Substitutions in an antibody Fv against a Rho-binding antiterminator

The binder covered a patch of strands and flanking loops on the Rho-binding antiterminator from Cyanophyceae. The heavy chain lay over the more polar part, including a strand bearing a glutamate and an arginine, while the light chain met a more hydrophobic stretch of leucine, proline and isoleucine. All structures and binding effects described here were predicted by computation, and none was measured.

Target sequence: MDDYRLVDCGFHDQLEALSTLRQTCQITYRNVVKESVAEELVEVRTQIIDVYAANKADFLKLSDGTEIRLDRLLSVDGKPICFTQA

Starting Fv: VH: QVQLVQSGAEVKKPGASVKLSCKASGYTFTNSLFNWVRQAPGQGLEWIGRIDPFDGETSYAQKFQGRATLTADESTSTAYMELSSLRSEDTAVYFCARRLLGTEPGIREYWGQGTLVTVSS VL: DIQMTQSPSSLSASVGDRVTITCRASQSIEIFLNWYQQKPGKAPKLLIYAASFLGSGVPSRFSGSGSGTDFTLTISSLQPEDFATYYCQQFFEPPWTFGQGTKVEIK

This is the structural model for those sequences.
Amino acid sequence: MDDYRLVDCGFHDQLEALSTLRQTCQITYRNVVKESVAEELVEVRTQIIDVYAANKADFLKLSDGTEIRLDRLLSVDGKPICFTQA
Amino acid sequence: QVQLVQSGAEVKKPGASVKLSCKASGYTFTNSLFNWVRQAPGQGLEWIGRIDPFDGETSYAQKFQGRATLTADESTSTAYMELSSLRSEDTAVYFCARRLLGTEPGIREYWGQGTLVTVSS
Amino acid sequence: DIQMTQSPSSLSASVGDRVTITCRASQSIEIFLNWYQQKPGKAPKLLIYAASFLGSGVPSRFSGSGSGTDFTLTISSLQPEDFATYYCQQFFEPPWTFGQGTKVEIK
């Protein structure tokens, strides 16, 4: 299991607000190709329907059922994901 | 046939305003952000701002805050950029750009052809 | 504002050469850096997103690497259509600033 990097509390709160309001947003995220360590980028306009914690990581669930570990995000509505400072 | 067709060249005097248009077709108007970027003759690129046509939310470079206004009109599928209090330093080609979003992997970015704005002293 | 400094400002190369362009940020921008190609009289074209991901339809001879403050665009075997000006752009924090550009010319 690869290391999980914590997302900044303020950015996490923004994701929860988008989820609560069912606002559509533009999301860019890294999708792991199943048979390799290669990643490909996916960019969609969608709704976040849940933000939850599992296995010591935080996750997004999208309206199409896609689940994304928060540190796989690159941007939401053109703003880059923000991580906690070391 | 995703297209961004920008309005024609403009010649303005210092102190005037200009309103540029970027007509989108071939892709859902509200589905992705519009970015505006300019390039002065012989120089590099400069980001002005962006607008989400879905809800009209905008973000501007501080340099343009108060002078640039981005708007979007879904009924005509057109994004607009207005720049006020023009100076000769505002002479540039102005571009609009957007992403084509979808379920296919990869980042697709489309640009308009650019609009030359000349501010004559 | 985050300053982006490219090196070199220009270079001359022959078809088939390996070309390397660097971009340095004035503070860490993690991986939030794009590369663009621009030919005279044309709009920029996205080559690389987020340091290393090729844009759609971009030939595999282009690659990007780096994180933090130092980034590299590499063209493994220069082709005639690659003579252009290349820009890096950060999207870590607004305003999304660009490097000054690197002009790649035929030798």
């Amino acid at each position: 299991m690869d290391d999980y990097r914590l997302v900044d509390c303020g950015f996490h709160d923004q994701l929860e607000a988008l989820s609560t309001l069912r606002q559509t947003c533009q999301i860019t995220y890294r999708n792991v190709v199943k048979e390799s360590v290669a990643e490909e980028l996916v960019e969609v306009r969608t709704q976040i329907i849940d933000v939850y914690a599992a296995n010591k990581a935080d996750f997004l669930k999208l309206s199409d059922g896609t689940e994304i570990r928060l540190d796989r995000l690159l941007s939401v509505d053109g703003k880059p994901i923000c991580f906690t400072q070391a | 046939q995703v297209q961004l067709v920008q309005s024609g060249a403009e010649v303005k005097k210092p102190g005037a305003s200009v309103k540029l248009s970027c007509k989108a077709s071939g892709y859902t108007f509200t589905n992705s952000l519009f970015n505006w970027v300019r390039q002065a003759p012989g120089q590099g690129l400069e980001w002005i701002g962006r607008i989400d046509p879905f809800d009209g939310e905008t973000s501007y470079a501080q340099k343009f805050q108060g002078r640039a206004t981005l708007t979007a009109d879904e009924s005509t599928s057109t994004a607009y950029m207005e720049l006020s209090s023009l100076r000769s330093e505002d002479t540039a080609v102005y571009f609009c750009a957007r992403r084509l979003l979808g379920t296919e992997p990869g980042i697709r970015e489309y640009w308009g052809q650019g609009t030359l704005v000349t501010v004559s002293s | 504002d985050i300053q982006m400094t490219q090196s070199p400002s220009s270079l001359s190369a022959s078809v088939g050469d390996r070309v390397t362009i660097t971009c340095r940020a004035s503070q860490s921008i993690e991986i939030f850096l794009n590369w663009y190609q621009q030919k005279p009289g044309k709009a920029p074209k996205l080559l690389i997103y987020a340091a290393s991901f090729l844009g759609s339809g971009v030939p595999s001879r282009f690659s990007g690497s780096g994180s933090g403050t130092d980034f590299t665009l590499t063209i493994s075997s220069l082709q005639p259509e690659d003579f252009a000006t290349y820009y890096c752009q950060q999207f870590f924090e607004p305003p999304w600033t660009f490097g000054q550009g690197t002009k790649v010319e035929i030798k």

Binder residues carry H: for the heavy chain or L: for the light chain, and unprefixed residues belong to the target. Numbering runs sequentially along each chain, without an antibody scheme. Each mutant was made from, and compared with, the best design so far, called the baseline.

The first mutant changed L:phenylalanine 32 to proline in CDR-L1, where the ring had rested against Leu74, Pro80 and Ile81. The predicted call was much worse binding. No reliable pose emerged. Proline probably removed the cover from this hydrophobic patch, and may also have bent the loop.

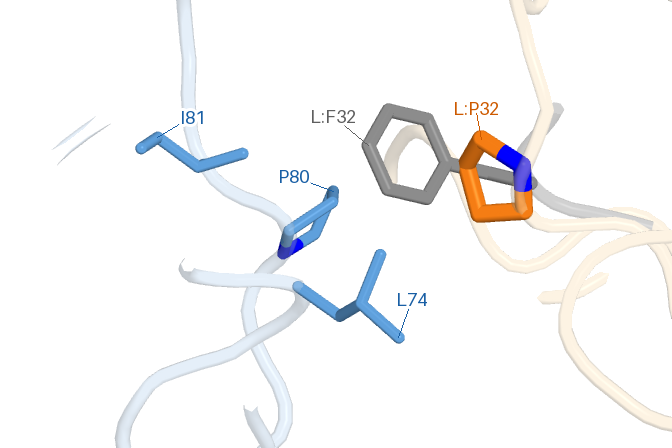
L:phenylalanine 32 to proline, overlaid on the baseline pose, with the old side chain gray, the new one orange, and target Leu74, Pro80 and Ile81 blue. Only one of the repeated predictions is pictured each time, with dashes for its possible hydrogen bonds; only those that persist from model to model count as bonds in the text.

In CDR-H1, H:leucine 33 to tryptophan replaced a residue that touched Gln26 and Asp77 and made a backbone hydrogen bond to Gln26. This seemed to leave predicted affinity about where it was, and the baseline was kept. Tryptophan lay against Asp77 and Gly78, while H:Arg50 stopped packing against Gly78 and L:Glu30 lost its salt bridge to Arg5. H:Asp52 was no longer near the like-charged Asp77, so gains and losses may have cancelled.

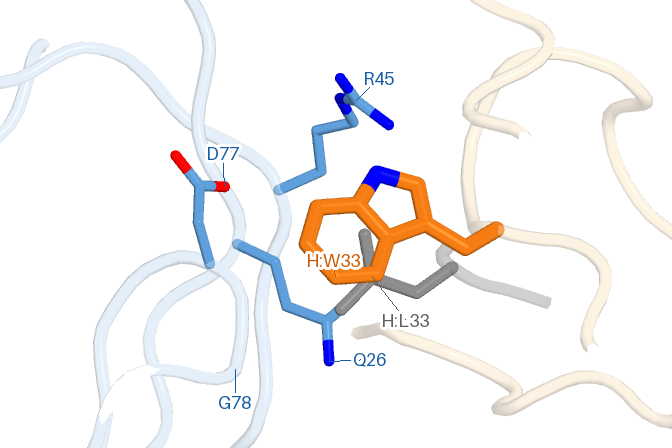
H:leucine 33 to tryptophan, with target Gln26, Arg45, Asp77 and Gly78.

H:arginine 99 to asparagine in CDR-H3 came with L:phenylalanine 92 to valine in CDR-L3. The arginine had lain against Glu43 in a salt bridge, and the phenylalanine had grazed Pro80. Edited this way, the binder was expected to bind far less strongly. It could not be placed with confidence. Short, neutral asparagine could not have kept the salt bridge, a plausible cause, though the substitutions were not separated.

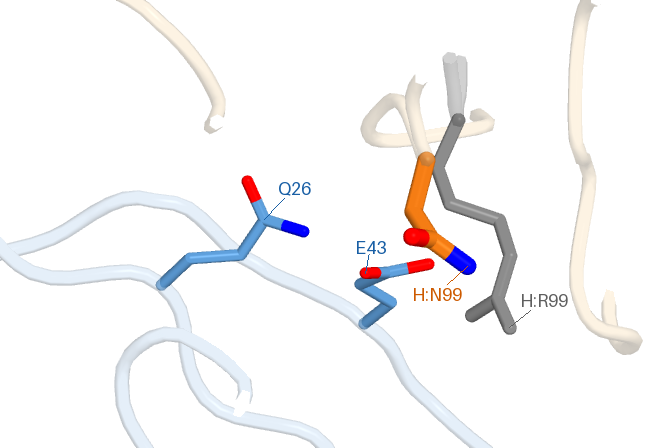
H:arginine 99 to asparagine, with target Gln26 and Glu43.

L:tryptophan 96 to leucine altered a CDR-L3 residue in faint contact with Gly78 and Pro80. The computed binding outlook was positive, and this mutant became the baseline. Leucine made no lasting target contact, and H:Arg50 lost its hydrogen bond to the Asp77 backbone. These contacts did not explain the gain.

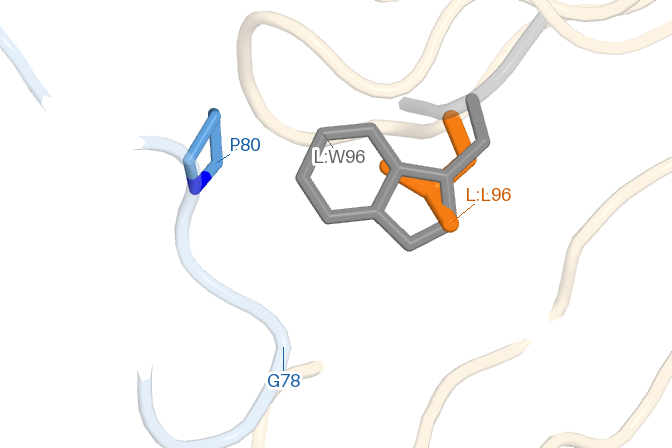
L:tryptophan 96 to leucine, with target Gly78 and Pro80.

H:leucine 101 to phenylalanine and H:proline 105 to valine were made together in CDR-H3. The leucine had nestled among Gln26, Glu43, Val44 and Arg45, and the proline against Glu40. The predicted binding call was a large loss. There was no dependable pose to inspect. The ring may have crowded the leucine's site, or valine may have reshaped the loop.

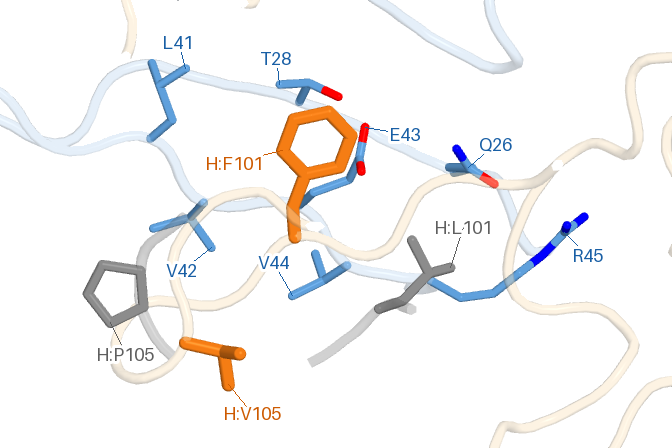
H:leucine 101 to phenylalanine and H:proline 105 to valine, overlaid on the baseline pose, with target Gln26, Thr28 and Leu41 through Arg45.

H:leucine 33 to serine put a small polar group at the position touching Gln26 and Asp77. When it was introduced, the modelled complex was much weaker. Its geometry was uncertain. Since tryptophan had been tolerated here, the position probably needed nonpolar bulk, even beside polar target residues.

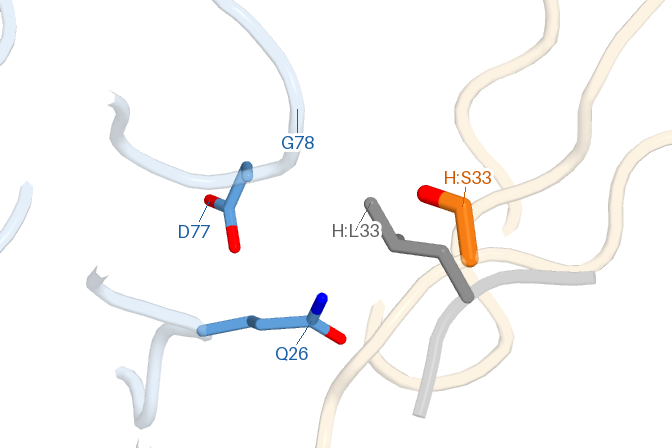
H:leucine 33 to serine, overlaid on the baseline pose, with target Gln26, Asp77 and Gly78.

H:proline 105 to arginine changed the CDR-H3 residue resting on Glu40. The computed call was far worse binding. No trustworthy pose was found. Arginine could in principle have paired with the glutamate, so the result suggested that proline's compact shape or backbone restraint mattered more than a complementary charge.

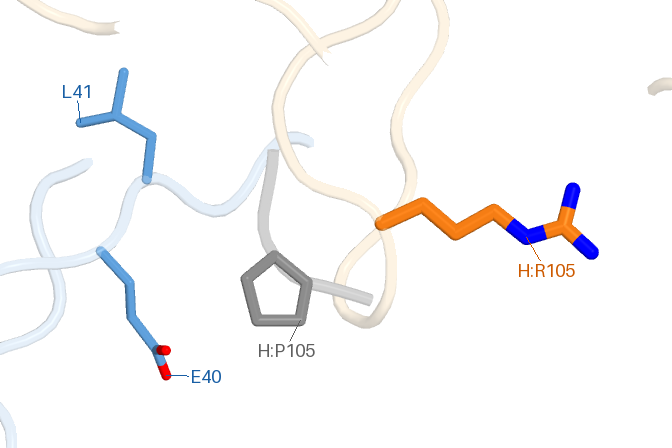
H:proline 105 to arginine, overlaid on the baseline pose, with target Glu40 and Leu41.

H:glycine 106 to tryptophan altered the adjacent residue, whose backbone had hydrogen bonded to that of Leu41. This appeared to leave predicted affinity much lower. Tryptophan only brushed Leu41, and the hydrogen bond was gone. Glycine, having no side chain, likely allowed a close approach or a backbone bend that tryptophan could not match.

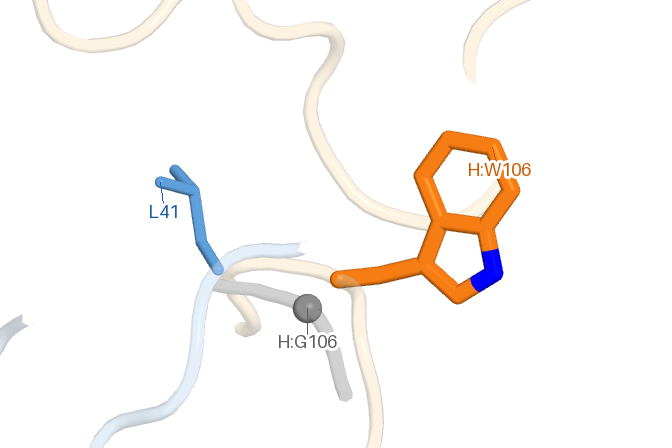
H:glycine 106 to tryptophan, with target Leu41.

L:phenylalanine 91 to histidine exchanged a CDR-L3 ring that only just reached Pro80. With this substitution, the binder was predicted to bind much less strongly. Its placement on the target was unresolved. So light a contact hardly explained the loss, but the smaller, more polar ring may have suited the hydrophobic surroundings poorly.

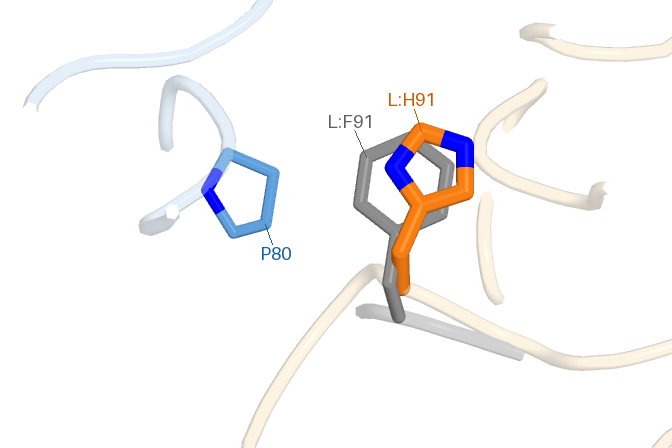
L:phenylalanine 91 to histidine, overlaid on the baseline pose, with target Pro80.

L:glutamate 30 to tyrosine replaced the CDR-L1 residue that formed a salt bridge with Arg5. The predicted binding outlook was negative. Tyrosine made a hydrogen bond to Gln85 instead, and this neutral contact apparently did not repay the loss of the charge pair.

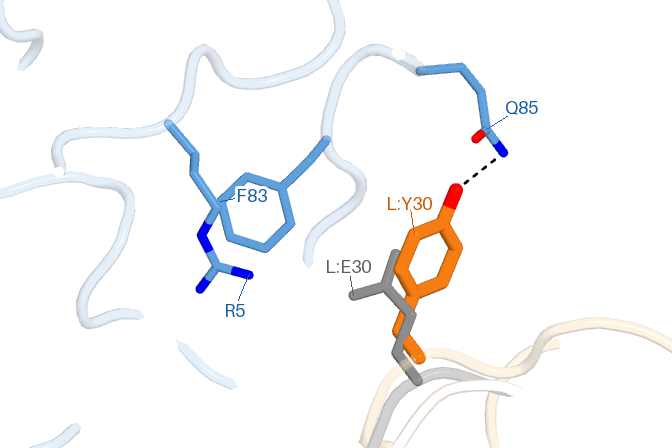
L:glutamate 30 to tyrosine, with target Arg5, Phe83 and Gln85.

H:aspartate 55 to glutamate lengthened a CDR-H2 side chain that skimmed Gln23. The computed binding call was essentially no change, and the baseline stayed. Glutamate found no consistent partner on the target, which suggested that an acid of either length contributed little at this edge of the interface.

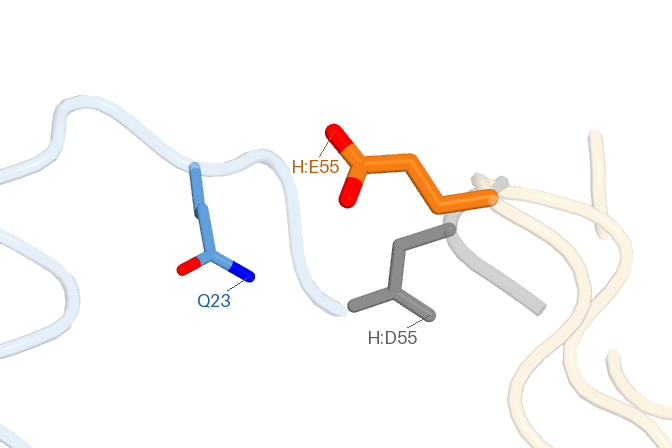
H:aspartate 55 to glutamate, with target Gln23.

L:phenylalanine 32 to leucine was paired with L:phenylalanine 53 to arginine, the latter in CDR-L2. In the baseline, L:Phe32 covered Leu74 and Pro80, and L:Phe53 covered Leu41. When both were introduced, the predicted complex was far weaker. No convincing arrangement was obtained. Loss of aromatic cover over hydrophobic residues was a likely reason, with each substitution's share unknown.

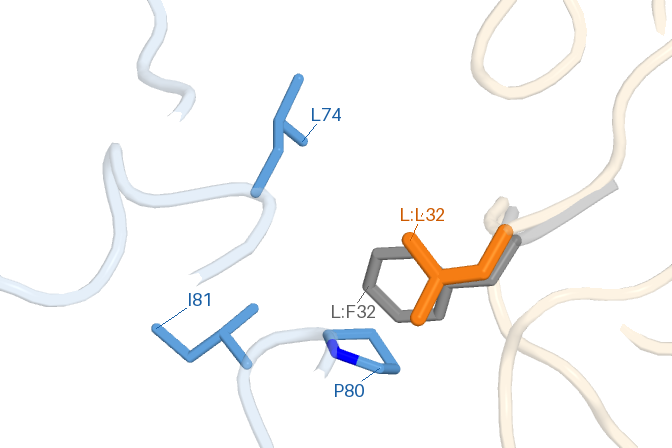
L:phenylalanine 32 to leucine, overlaid on the baseline pose, with target Leu74, Pro80 and Ile81.

L:phenylalanine 91 to tryptophan enlarged the ring at the fringe of Pro80. The predicted call was better binding, and the substitution joined L:Leu96 in the baseline. Tryptophan pressed against both Ser75 and Pro80. Its broad, largely nonpolar ring probably filled space that phenylalanine and histidine could not reach.

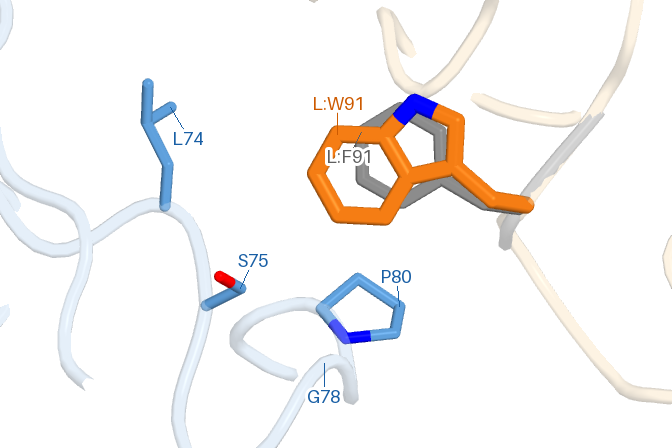
L:phenylalanine 91 to tryptophan, with target Leu74, Ser75, Gly78 and Pro80.

H:aspartate 55 to threonine came with H:glycine 102 to serine in CDR-H3. The aspartate had grazed Gln23, and the glycine had shared a backbone-to-backbone hydrogen bond with Glu43. The pair seemed to leave predicted affinity higher, and both entered the baseline. Threonine lightly touched Gln23 and Arg45, and serine kept the backbone bond. Removing a charge or stiffening the loop might have helped, but neither substitution was tested alone.

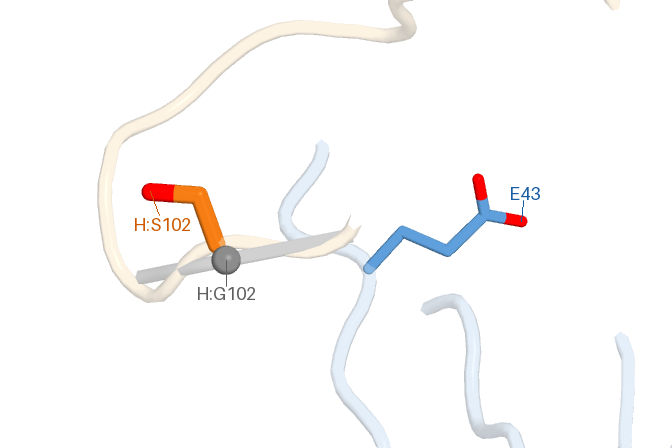
H:glycine 102 to serine, with target Glu43.

H:phenylalanine 54 to leucine in CDR-H2 was combined with H:arginine 99 to glutamine. The ring had lain on Thr24 and Arg45, and the arginine had formed the salt bridge with Glu43. So edited, the binder was expected to bind much less strongly. Both new residues touched the same partners, but the salt bridge vanished. H:Leu33 no longer packed against Gln26 and Asp77, nor H:Arg50 against Gly78. New contacts from H:Thr30 and H:Asn31 to Arg45, and from L:Phe32 to Leu74, evidently did not compensate. The missing charge pair was again a suspect, though not isolated.

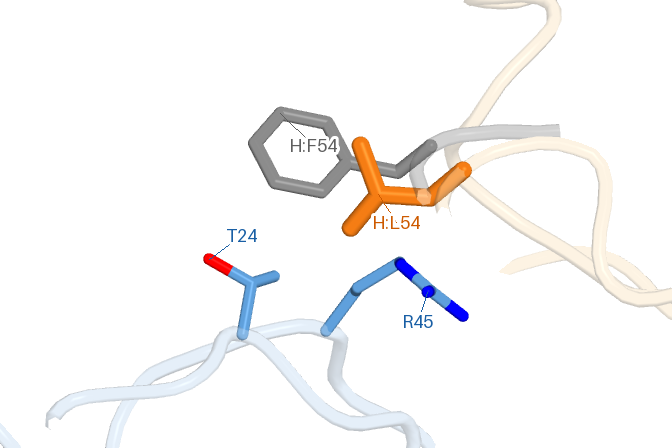
H:phenylalanine 54 to leucine, with target Thr24 and Arg45.

L:tryptophan 91 to phenylalanine restored the starting residue at the position contacting Ser75 and Pro80. The modelled binding outlook was negative. Phenylalanine lost Ser75 and scarcely reached Pro80, supporting the inference that the larger ring fitted better.

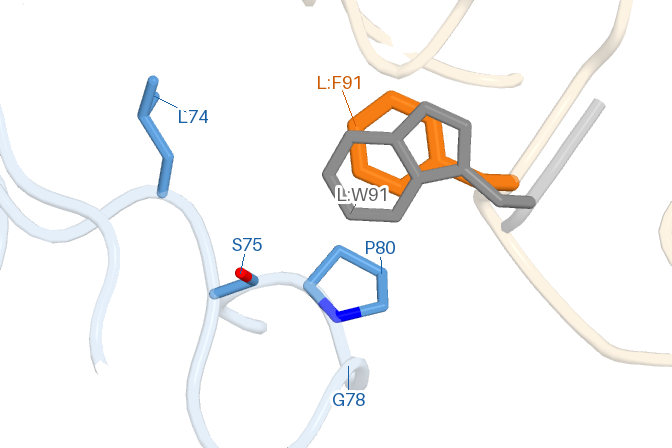
L:tryptophan 91 to phenylalanine, with target Leu74, Ser75, Gly78 and Pro80.

H:asparagine 31 to aspartate in CDR-H1 accompanied H:proline 105 to glycine. The asparagine had made a backbone hydrogen bond to Arg45, and the proline had sat against Glu40. The predicted binding call was a large loss. Aspartate leaned on Arg45, while glycine held no stable contact. H:Leu33 stopped packing against Gln26, H:Arg50 left Gly78, and H:Ser102 lost its backbone bond to Glu43. A more flexible CDR-H3 could have caused this, though the aspartate may have contributed.

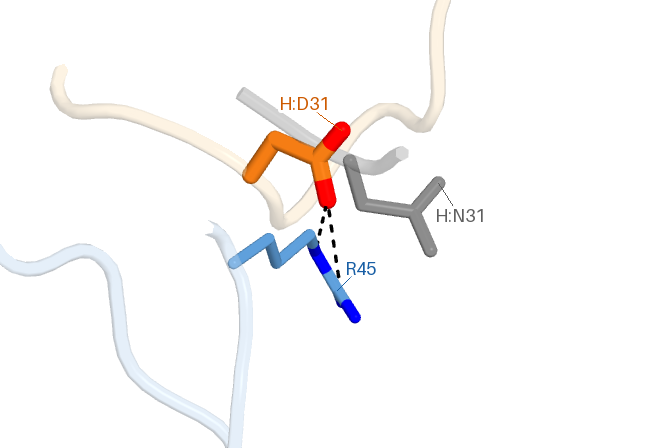
H:asparagine 31 to aspartate, with target Arg45.

H:proline 105 to leucine exchanged the ring beside Glu40 for a branched hydrophobic side chain. When it was introduced, the computed complex was much weaker. No pose could be assigned reliably. With leucine and arginine each unfavorable alone, proline's likely role was to hold the shape of the loop.

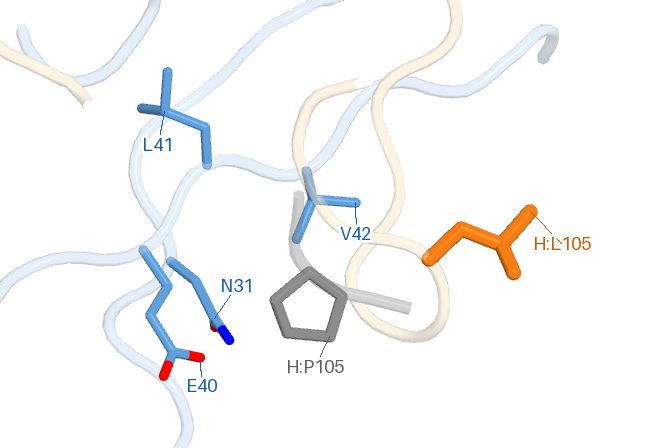
H:proline 105 to leucine, overlaid on the baseline pose, with target Asn31, Glu40, Leu41 and Val42.

The best design overall carried L:tryptophan 96 to leucine, L:phenylalanine 91 to tryptophan, H:aspartate 55 to threonine and H:glycine 102 to serine. It was predicted to bind far better than the starting Fv, with a confidently modelled interface.

Final Fv: VH: QVQLVQSGAEVKKPGASVKLSCKASGYTFTNSLFNWVRQAPGQGLEWIGRIDPFTGETSYAQKFQGRATLTADESTSTAYMELSSLRSEDTAVYFCARRLLSTEPGIREYWGQGTLVTVSS VL: DIQMTQSPSSLSASVGDRVTITCRASQSIEIFLNWYQQKPGKAPKLLIYAASFLGSGVPSRFSGSGSGTDFTLTISSLQPEDFATYYCQQWFEPPLTFGQGTKVEIK

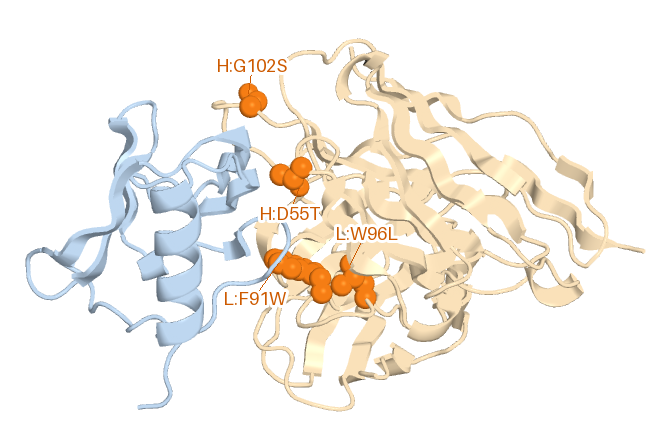
The whole final complex, with the target pale blue, the binder pale orange, and side chains that differ from the start as orange spheres.

Against this target, the predictions favored a CDR-H3 shaped to pair with the strand running from Leu41 to Arg45. H:Ser102 and H:Gly106 supplied the backbone hydrogen bonds, with H:Pro105 between them, while H:Leu101 and H:Ile107 provided aliphatic packing and H:Arg99 a positive charge for Glu43. Nearby, the favored design kept a bulky hydrophobic side chain at H:33, and met Arg45 with the acid of H:Asp52 and the ring of H:Phe54. Support for H:Phe54, H:Arg99 and H:Leu101 came only from contacts and paired substitutions, and H:Asp52 and H:Ile107 were never varied.

On the light chain, the predictions favored aromatic cover: tryptophan at L:91 over Ser75 and Pro80, L:Phe32 over Pro80 and Ile81, and L:Phe53 with the unvaried L:Tyr49 around Leu41. They also preferred leucine to tryptophan at L:96, glutamate to tyrosine at L:30, and H:Thr55 together with H:Ser102. They weighed against replacing H:Pro105, putting a large side chain at H:106, placing smaller polar residues at H:33 or L:91, and changes that removed the Glu43 salt bridge or the rings covering the target's hydrophobic patch.